The target is a NUMOD4 domain-containing protein.

Target sequence: MEGQANKIYELRPYQNWKNIPGYEGLYQASVFGYIRSATRILYKGKNHVPTKTAGKIIAPWIDSSGYLKVDLYKSGKRRCEKVHQLIAKTFIQNPKNKATVNHKDENPLNNTVQNLEWMTNKENVNYGTRIQRVKEKQGLHILRRAPNQEKTFYFTLHEAERKTGIPRQSISYAIKHKTLLKGYRWEVV

Starting minibinder sequence: QKLQEAKEARRYMILNLMRIANPKGGDETKELEKEVDEGLKKRMTSDEFSEFLEKILDKLMEILEKQ

The predicted pose of the binder on its target:
């Protein structure tokens, strides 16, 4: 009997909510990357009966950089907050006071706690360099893409030069500046 | 532009909630996913979105009760 009006709140994503630091009593976060308004008392009806009202999930939007954001209200002011930062502040200790939050899978829509980690600005800059070094160590390297979407792969710029006759510095420039070279697009993969 | 970006974020959110609630998935949830896509064609306030989400989750609960 008691669970029928509250069945959706028994779903796994609606469990394990924790107050967001700075928004205590106003907004909560889940380990799955969702933000909701806190459960509150509303005074309903003609007699203004105090009624405990469950919080609602806050609809997200994507900013110009591809990050999920929510509009939260505090002290009458609207604040646009990045969801991954709210999740990290709520669930991930930051004893070294690192300034940024990284998505481990590089998908900014995936704000589960397991996918997030605090990083310094230095670590965040090196994160992309570390990924590039792993690709080079694994022997993955140069993609040449035709307008008809045909793909050719080369291990190195030297191999690409050897097989195409195009100077490797020209290929490197085309990759860096995302320009067409000999009618092809060139990428590091 | 902004409508399409909000739609993408909301779609991802709803589908991910459904997946977390029902990790098995199945053909029954595919029809519900179509309803999500159809409903998201309309512009919604945050309150309207919350009501829409609860409607979708109620239907998911019905699917889960049959399993």

All structures and effects on binding described here are computed, and none has been tested in an experiment.

## Candidate 1: Tyrosine near the N-terminus

K2→Y replaces a lysine at the start of the binder's helix 1 that has no stable contact with the target. Predicted binding is stronger, and this candidate becomes the parent sequence, the basis for further substitutions. The tyrosine brushes target W61. An aromatic neighbor may suit that tryptophan, though so light a contact is only a partial explanation.

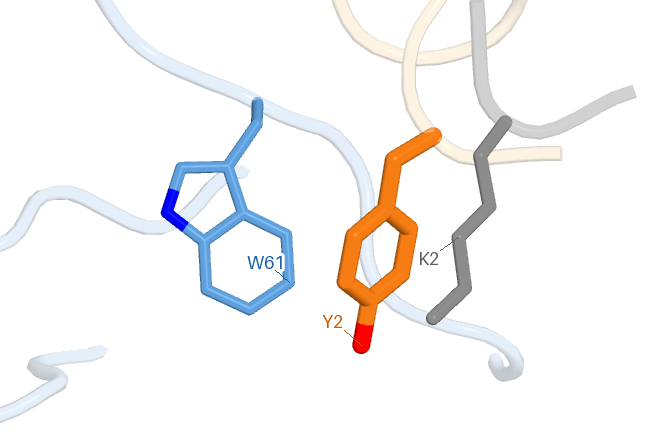
K2→Y beside target W61, with the old side chain in gray, the new one in orange and target residues in blue. The close-ups each come from a single predicted structure, whose polar contacts are dashed; a bond that most other predictions lack is treated as absent in the text.

## Candidate 2: Along helix 3

S46→L/F49→M/L57→M/D58→L alters the binder's other contact helix. In the parent sequence, S46 hydrogen-bonds to the backbone of target A59, and F49 rests against that alanine. Binder L57 lies against target I8, L11 and Y14, while D58 grazes target I8.

The combination is expected to reduce affinity sharply and yields no reliable bound structure. Leucine cannot make serine's side-chain hydrogen bond, which is one possible cause.

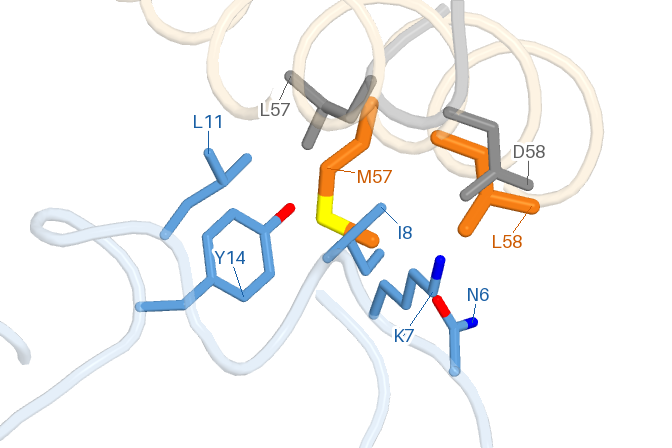
L57→M/D58→L overlaid on the parent pose, near target I8, L11 and Y14.

## Candidate 3: Isoleucine at position 6

A6→I enlarges a helix 1 residue that just reaches target P60. Predicted binding is much weaker, and the binder's placement becomes uncertain. A branched side chain may be too bulky here, given how this parent sequence sits on the target.

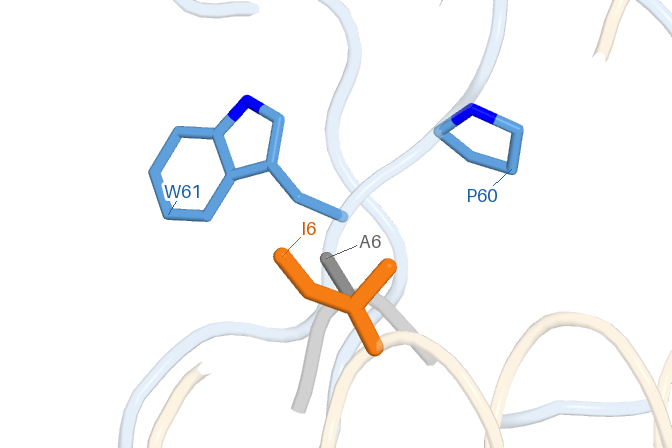
A6→I with target P60 and W61.

## Candidate 4: Positions 6, 53 and 57

A6→V/L53→N/L57→Y changes the same alanine beside target P60, plus two helix 3 leucines: L53, which meets target I57, and L57, which meets target I8, L11 and Y14.

Expected affinity falls steeply, with no dependable model of the complex. Valine may crowd position 6 as isoleucine seems to, and asparagine brings a polar amide to a nonpolar contact, but their effects cannot be separated.

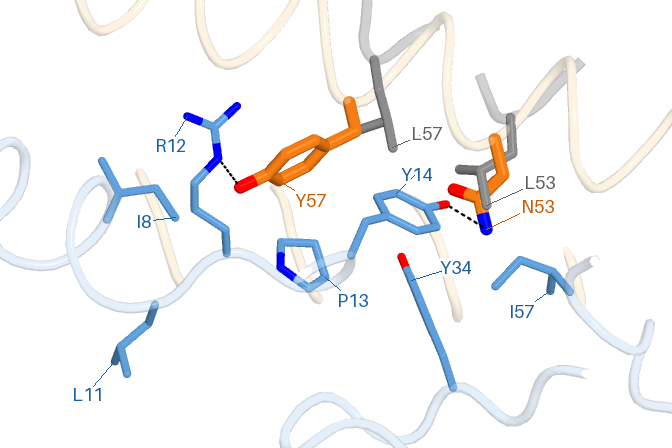
L53→N/L57→Y among target residues including I8, L11, Y14, Y34 and I57.

## Candidate 5: The far ends of both helices

N16→K/A21→L/L57→M/L64→I spans the two contact helices. On helix 1, N16 grazes target Y34 and A21 sits against target P13. On helix 3, L57 contacts target I8, L11 and Y14, and L64 lightly touches target L11.

Predicted binding is much stronger, making this the new parent sequence. Binder K16 now leans on target T112 and L21 on target Y14, whereas M57 only skims target R12 and Y14, and I64 has no lasting contact.

The whole binder also shifts. Its Y12 gains a hydrogen bond to target N107, M13 trades target I57 for L68, and L17 reaches target F32, while both L17 and I20 leave target P13. The gain may come from this reseating of helix 1, though no single substitution can take the credit.

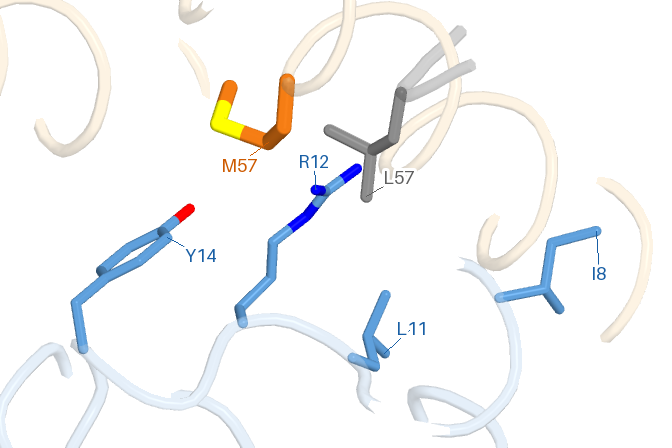
L57→M with target I8, L11, R12 and Y14.

## Candidate 6: Asparagine at position 12

Y12→N replaces the helix 1 tyrosine that hydrogen-bonds to target N107 and lies against L109 and N110. This is expected to reduce affinity greatly, and no clear binding position emerges. Asparagine can form hydrogen bonds too, but probably lacks the reach and broad ring needed to cover this target loop.

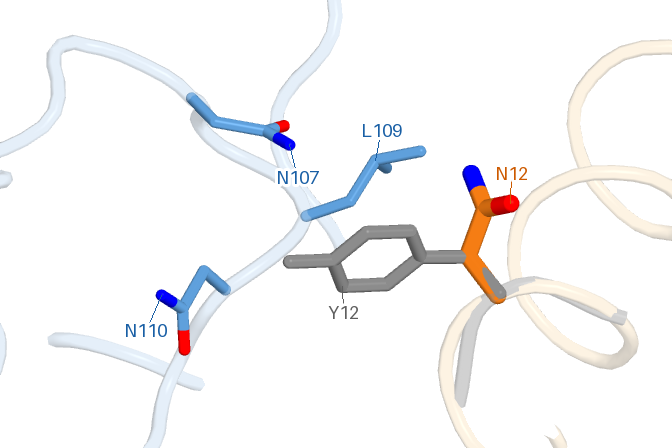
Y12→N overlaid on the parent pose, beside target N107, L109 and N110.

## Candidate 7: An isomer at position 20

I20→L moves the branch point of a helix 1 side chain resting on target F32. Predicted binding is weaker. Leucine still meets F32, and contacts even form between binder L21 and target P13, and between binder M57 and target Y14. These contacts do not explain the decline, although isoleucine's shape may fit the ring better.

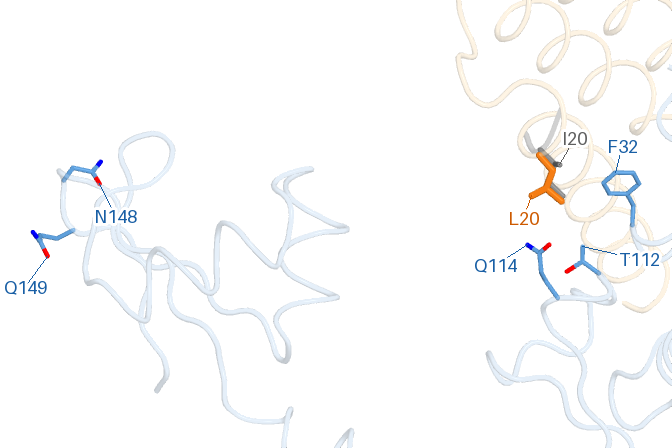
I20→L with target residues including F32, T112 and Q114.

## Candidate 8: From acid to amide

E5→N shortens and neutralizes a helix 1 residue at the fringe of target I62. The candidate has much weaker predicted binding. Asparagine makes the same faint contact, so packing offers no explanation. The lost charge, or asparagine's lower tendency to form a helix, could be responsible.

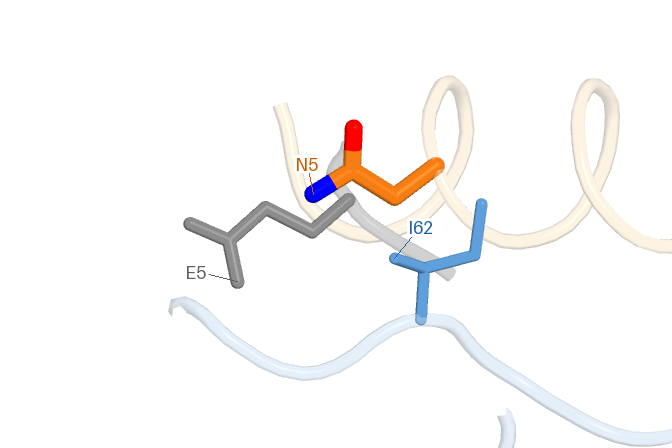
E5→N next to target I62.

## Candidate 9: Adjacent phenylalanines

K16→Q/L53→F/E54→F changes the lysine on target T112 and two neighbors in helix 3. Binder L53 contacts target Y34 and I57, and E54 shares a backbone hydrogen bond with target R12.

The set is expected to reduce affinity. In a shifted pose, Q16 hydrogen-bonds to target N110, F53 keeps leucine's partners, and F54 meets target Y14 and I57. Binder A9 and M13 gain some packing, but M13 loses target L68 and S46 loses its bond to target A59. Those losses may outweigh the added aromatic surface.

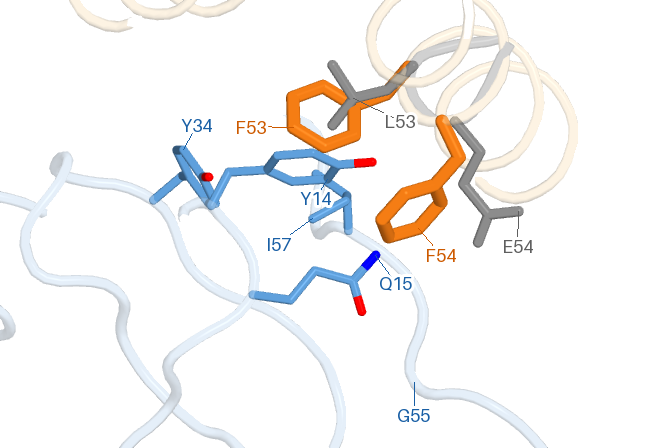
L53→F/E54→F near target Y14, Y34 and I57, with the parent binder overlaid on the new pose.

## Candidate 10: Leucine at position 13

M13→L alters the middle of helix 1, where methionine nestles among target Y34, P60 and L68 and shares a backbone hydrogen bond with Y34. Predicted binding is far weaker.

Leucine keeps all those partners, yet the binder moves and its D47 loses a salt bridge to target K56. Flexible, unbranched methionine may fit a space that leucine can occupy only by displacing the binder.

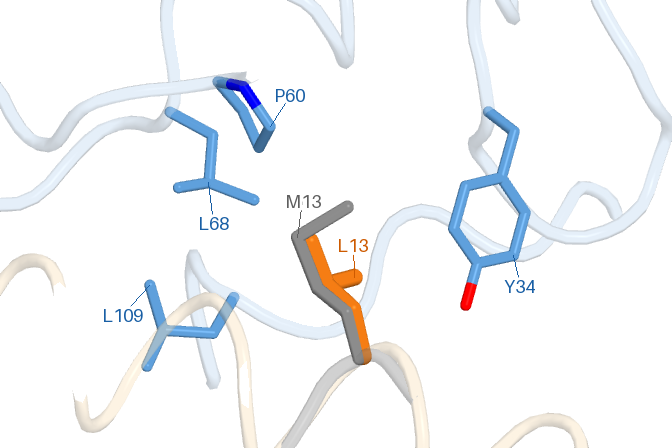
M13→L among target Y34, P60, L68 and L109, with the parent binder overlaid on the new pose.

## Candidate 11: Redistributing polarity

R10→M/L17→Q/S50→N/D58→E involves both helices. Binder R10 grazes target A59 and P60, and L17 rests on target F32 and Y34. Binder S50 contacts target K56 and I57, hydrogen-bonding to the latter's backbone, while D58 forms a salt bridge with target R12.

Expected affinity drops substantially. Q17 and N50 retain their partners, Q17 adds a hydrogen bond to target Y34, and M10 meets target Y34 and P60. However, E58 lacks the salt bridge, and the pose shifts. Binder M13 loses its bond to target Y34 and its contact with P60, and S46 loses its bond to target A59. The new interactions apparently cannot compensate.

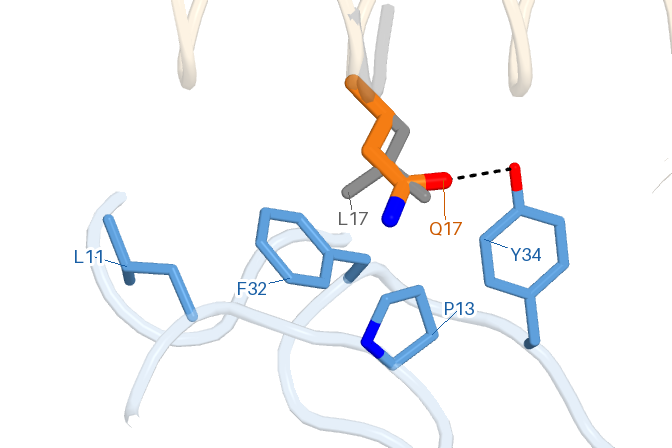
L17→Q near target P13, F32 and Y34, with the parent binder overlaid on the new pose.

## Candidate 12: Smaller side chains on helix 3

F49→Q/L53→G/M57→A changes a nonpolar stripe on the binder. F49 covers target I57 and A59, L53 meets target Y34 and I57, and M57 skims target R12 and Y14.

Predicted binding is much weaker, and the binder cannot be placed reliably. Stripping hydrophobic surface from around target I57 is a likely cause, and glycine may also loosen the helix.

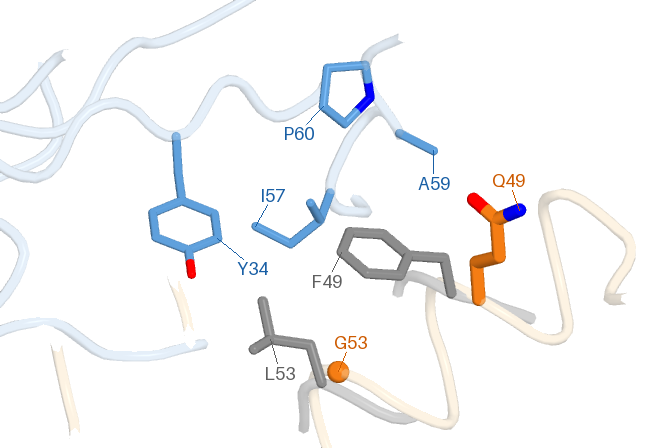
F49→Q/L53→G overlaid on the parent pose, with target Y34, I57, A59 and P60.

## Candidate 13: Branched residues and a loop charge

A6→I/K24→E/L53→V revisits position 6, reverses a loop charge and shortens a helix 3 side chain. Neither A6 nor K24 consistently touches the target in this parent sequence, while L53 contacts target Y34 and I57.

The combination is expected to enhance affinity and is carried forward as the parent sequence. Binder I6 settles against target W61 and I62, V53 keeps target I57, and E24 has no stable partner. Binder Y2 now lies on target I62 and hydrogen-bonds to its backbone, and A9 reaches target L109, although Y12 loses its bond to target N107.

A6→I alone was strongly unfavorable earlier. The pose adopted in candidate 5 may have made room for it, or its companion substitutions may help.

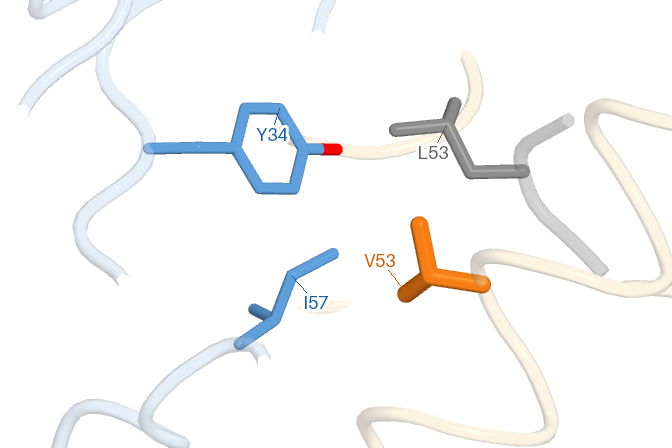
L53→V with target Y34 and I57.

## Candidate 14: Two acids and a leucine

E5→V/L17→Y/D47→Q replaces the glutamate against target I62, the leucine on target F32 and Y34, and the aspartate paired with target K56. Predicted binding is far weaker, with no well-defined complex. Neutral glutamine cannot preserve the salt bridge, and tyrosine may be too large beside the target's aromatic rings.

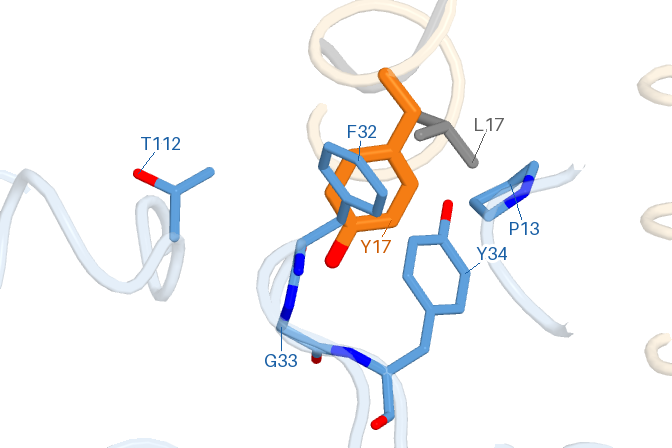
L17→Y overlaid on the parent pose, near target F32, G33 and Y34.

## Candidate 15: Two lysines and an alanine

Y2→K/S46→K/V53→A changes the binder residues that hydrogen-bond to the backbones of target I62 and A59, along with the valine on target I57. A large reduction in affinity is expected, and the bound arrangement is uncertain. The candidate undoes the first favorable substitution, removes serine's short hydroxyl and trims a nonpolar contact, any of which could contribute.

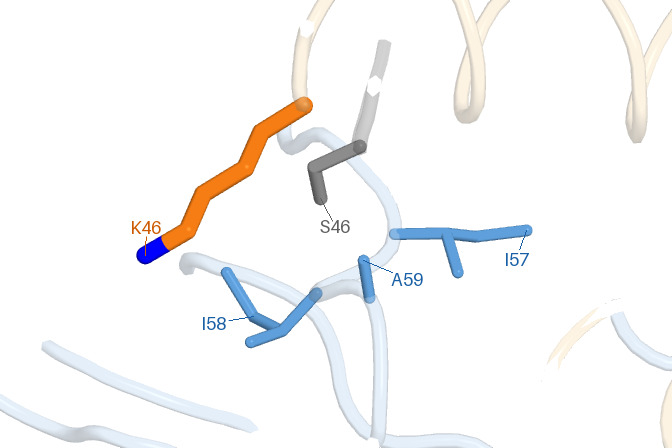
S46→K beside target I57, I58 and A59.

## Candidate 16: Moving bulk between helices

K16→R/L17→F/L21→F/F49→G enlarges side chains on helix 1 and removes one from helix 3. Binder K16 contacts target T112, L17 meets target F32 and Y34, and L21 grazes target F32. Binder F49 spans target I57, A59 and P60.

Predicted binding is much weaker, without a trustworthy pose. Crowding near target F32 and a gap left by binder F49 are both plausible reasons.

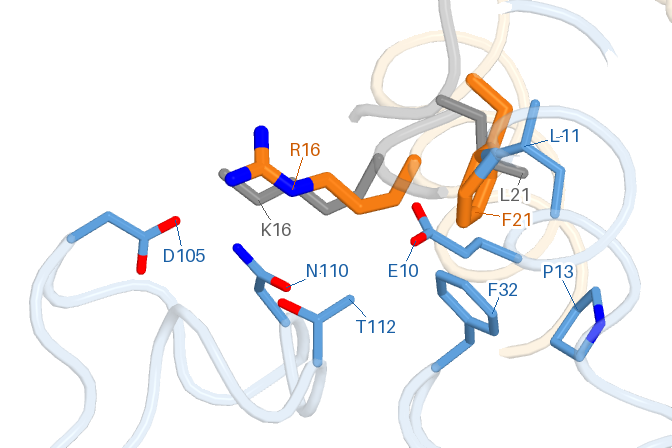
K16→R/L21→F with target residues including P13, F32, N110 and T112.

## Candidate 17: Aspartate at position 50

S50→D puts a negative charge where the helix 3 serine touches target K56 and I57 and hydrogen-bonds to the I57 backbone. The substitution is expected to reduce affinity severely, and no convincing complex results. Despite the nearby lysine, the site may need a neutral hydrogen-bond donor. Asparagine kept the bond in candidate 11, whereas a charged aspartate side chain cannot donate one.

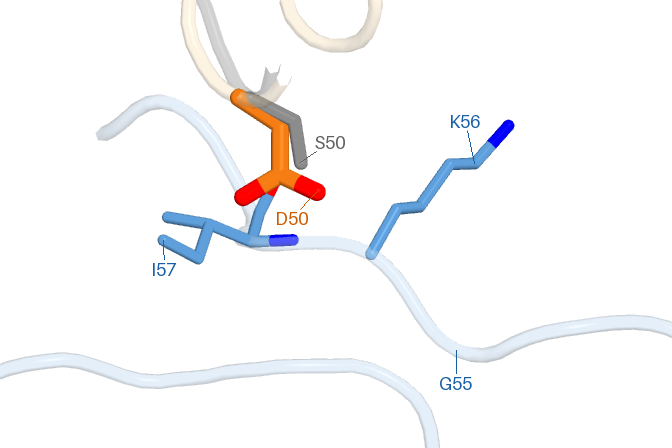
S50→D overlaid on the parent pose, beside target G55, K56 and I57.

## Candidate 18: Arginines on helix 1

E5→R/I14→R/V53→L/M57→F adds positive charge to helix 1 and bulk to helix 3. Binder E5 contacts target I62, I14 shares a backbone hydrogen bond with target Y34, V53 meets target I57, and M57 has no persistent partner.

Predicted binding is far weaker, and the binder's position is unresolved. Leucine at 53 was tolerated in earlier parents, so suspicion falls more on the other substitutions, including the charge reversal at position 5.

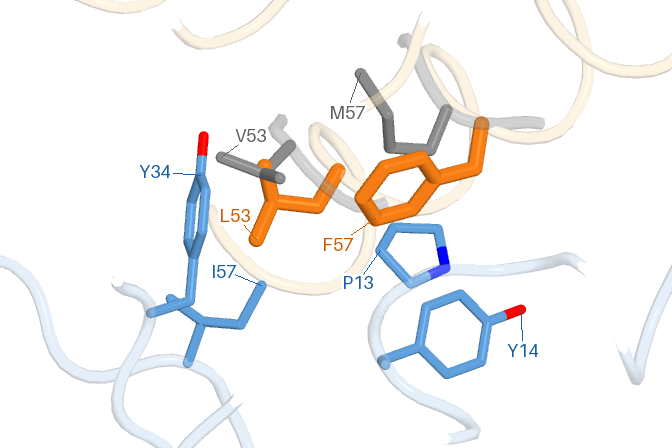
V53→L/M57→F overlaid on the parent pose, with target P13, Y14, Y34 and I57.

## The resulting design

Candidate 13 is the best overall, with much stronger predicted binding than the starting minibinder and a confidently modeled interface. It carries K2→Y/A6→I/N16→K/A21→L/K24→E/L53→V/L57→M/L64→I.

Final sequence: QYLQEIKEARRYMILKLMRILNPEGGDETKELEKEVDEGLKKRMTSDEFSEFVEKIMDKLMEIIEKQ

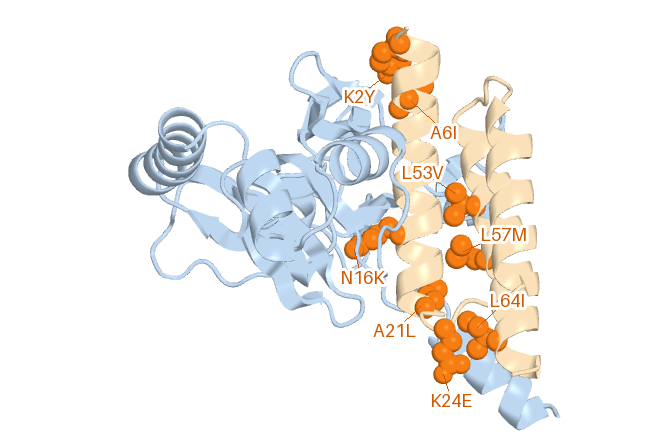
The final complex, with the target in pale blue, the binder in pale orange and side chains that differ from the start as orange spheres.

## What this target wants

On binder helix 1, the predictions favor a closely fitted, largely hydrophobic face. Tyrosine at 2 and isoleucine at 6 cover the target's W61 and I62 patch, though I6 is favored only in the later context. Single substitutions give the clearest support for glutamate at 5, tyrosine at 12 against target L109 and N110, methionine at 13 among target Y34, P60 and L68, and isoleucine at 20 on target F32. Binder A9, K16 and L17 complete this face.

On helix 3, the favored design sets nonpolar F49 and V53 against target I57, with small serines at 46 and 50 bonding to the target backbone. Binder D47 and D58 pair with target K56 and R12, respectively. Of these positions, only 50 was varied alone, so the other preferences are less certain.

The predictions argue against a negative charge at binder position 50, removing the ring at 12 or stripping the packing at 49 and 53. Even conservative swaps at 13 and 20 lower expected affinity, so side-chain shape appears to matter as well as hydrophobicity.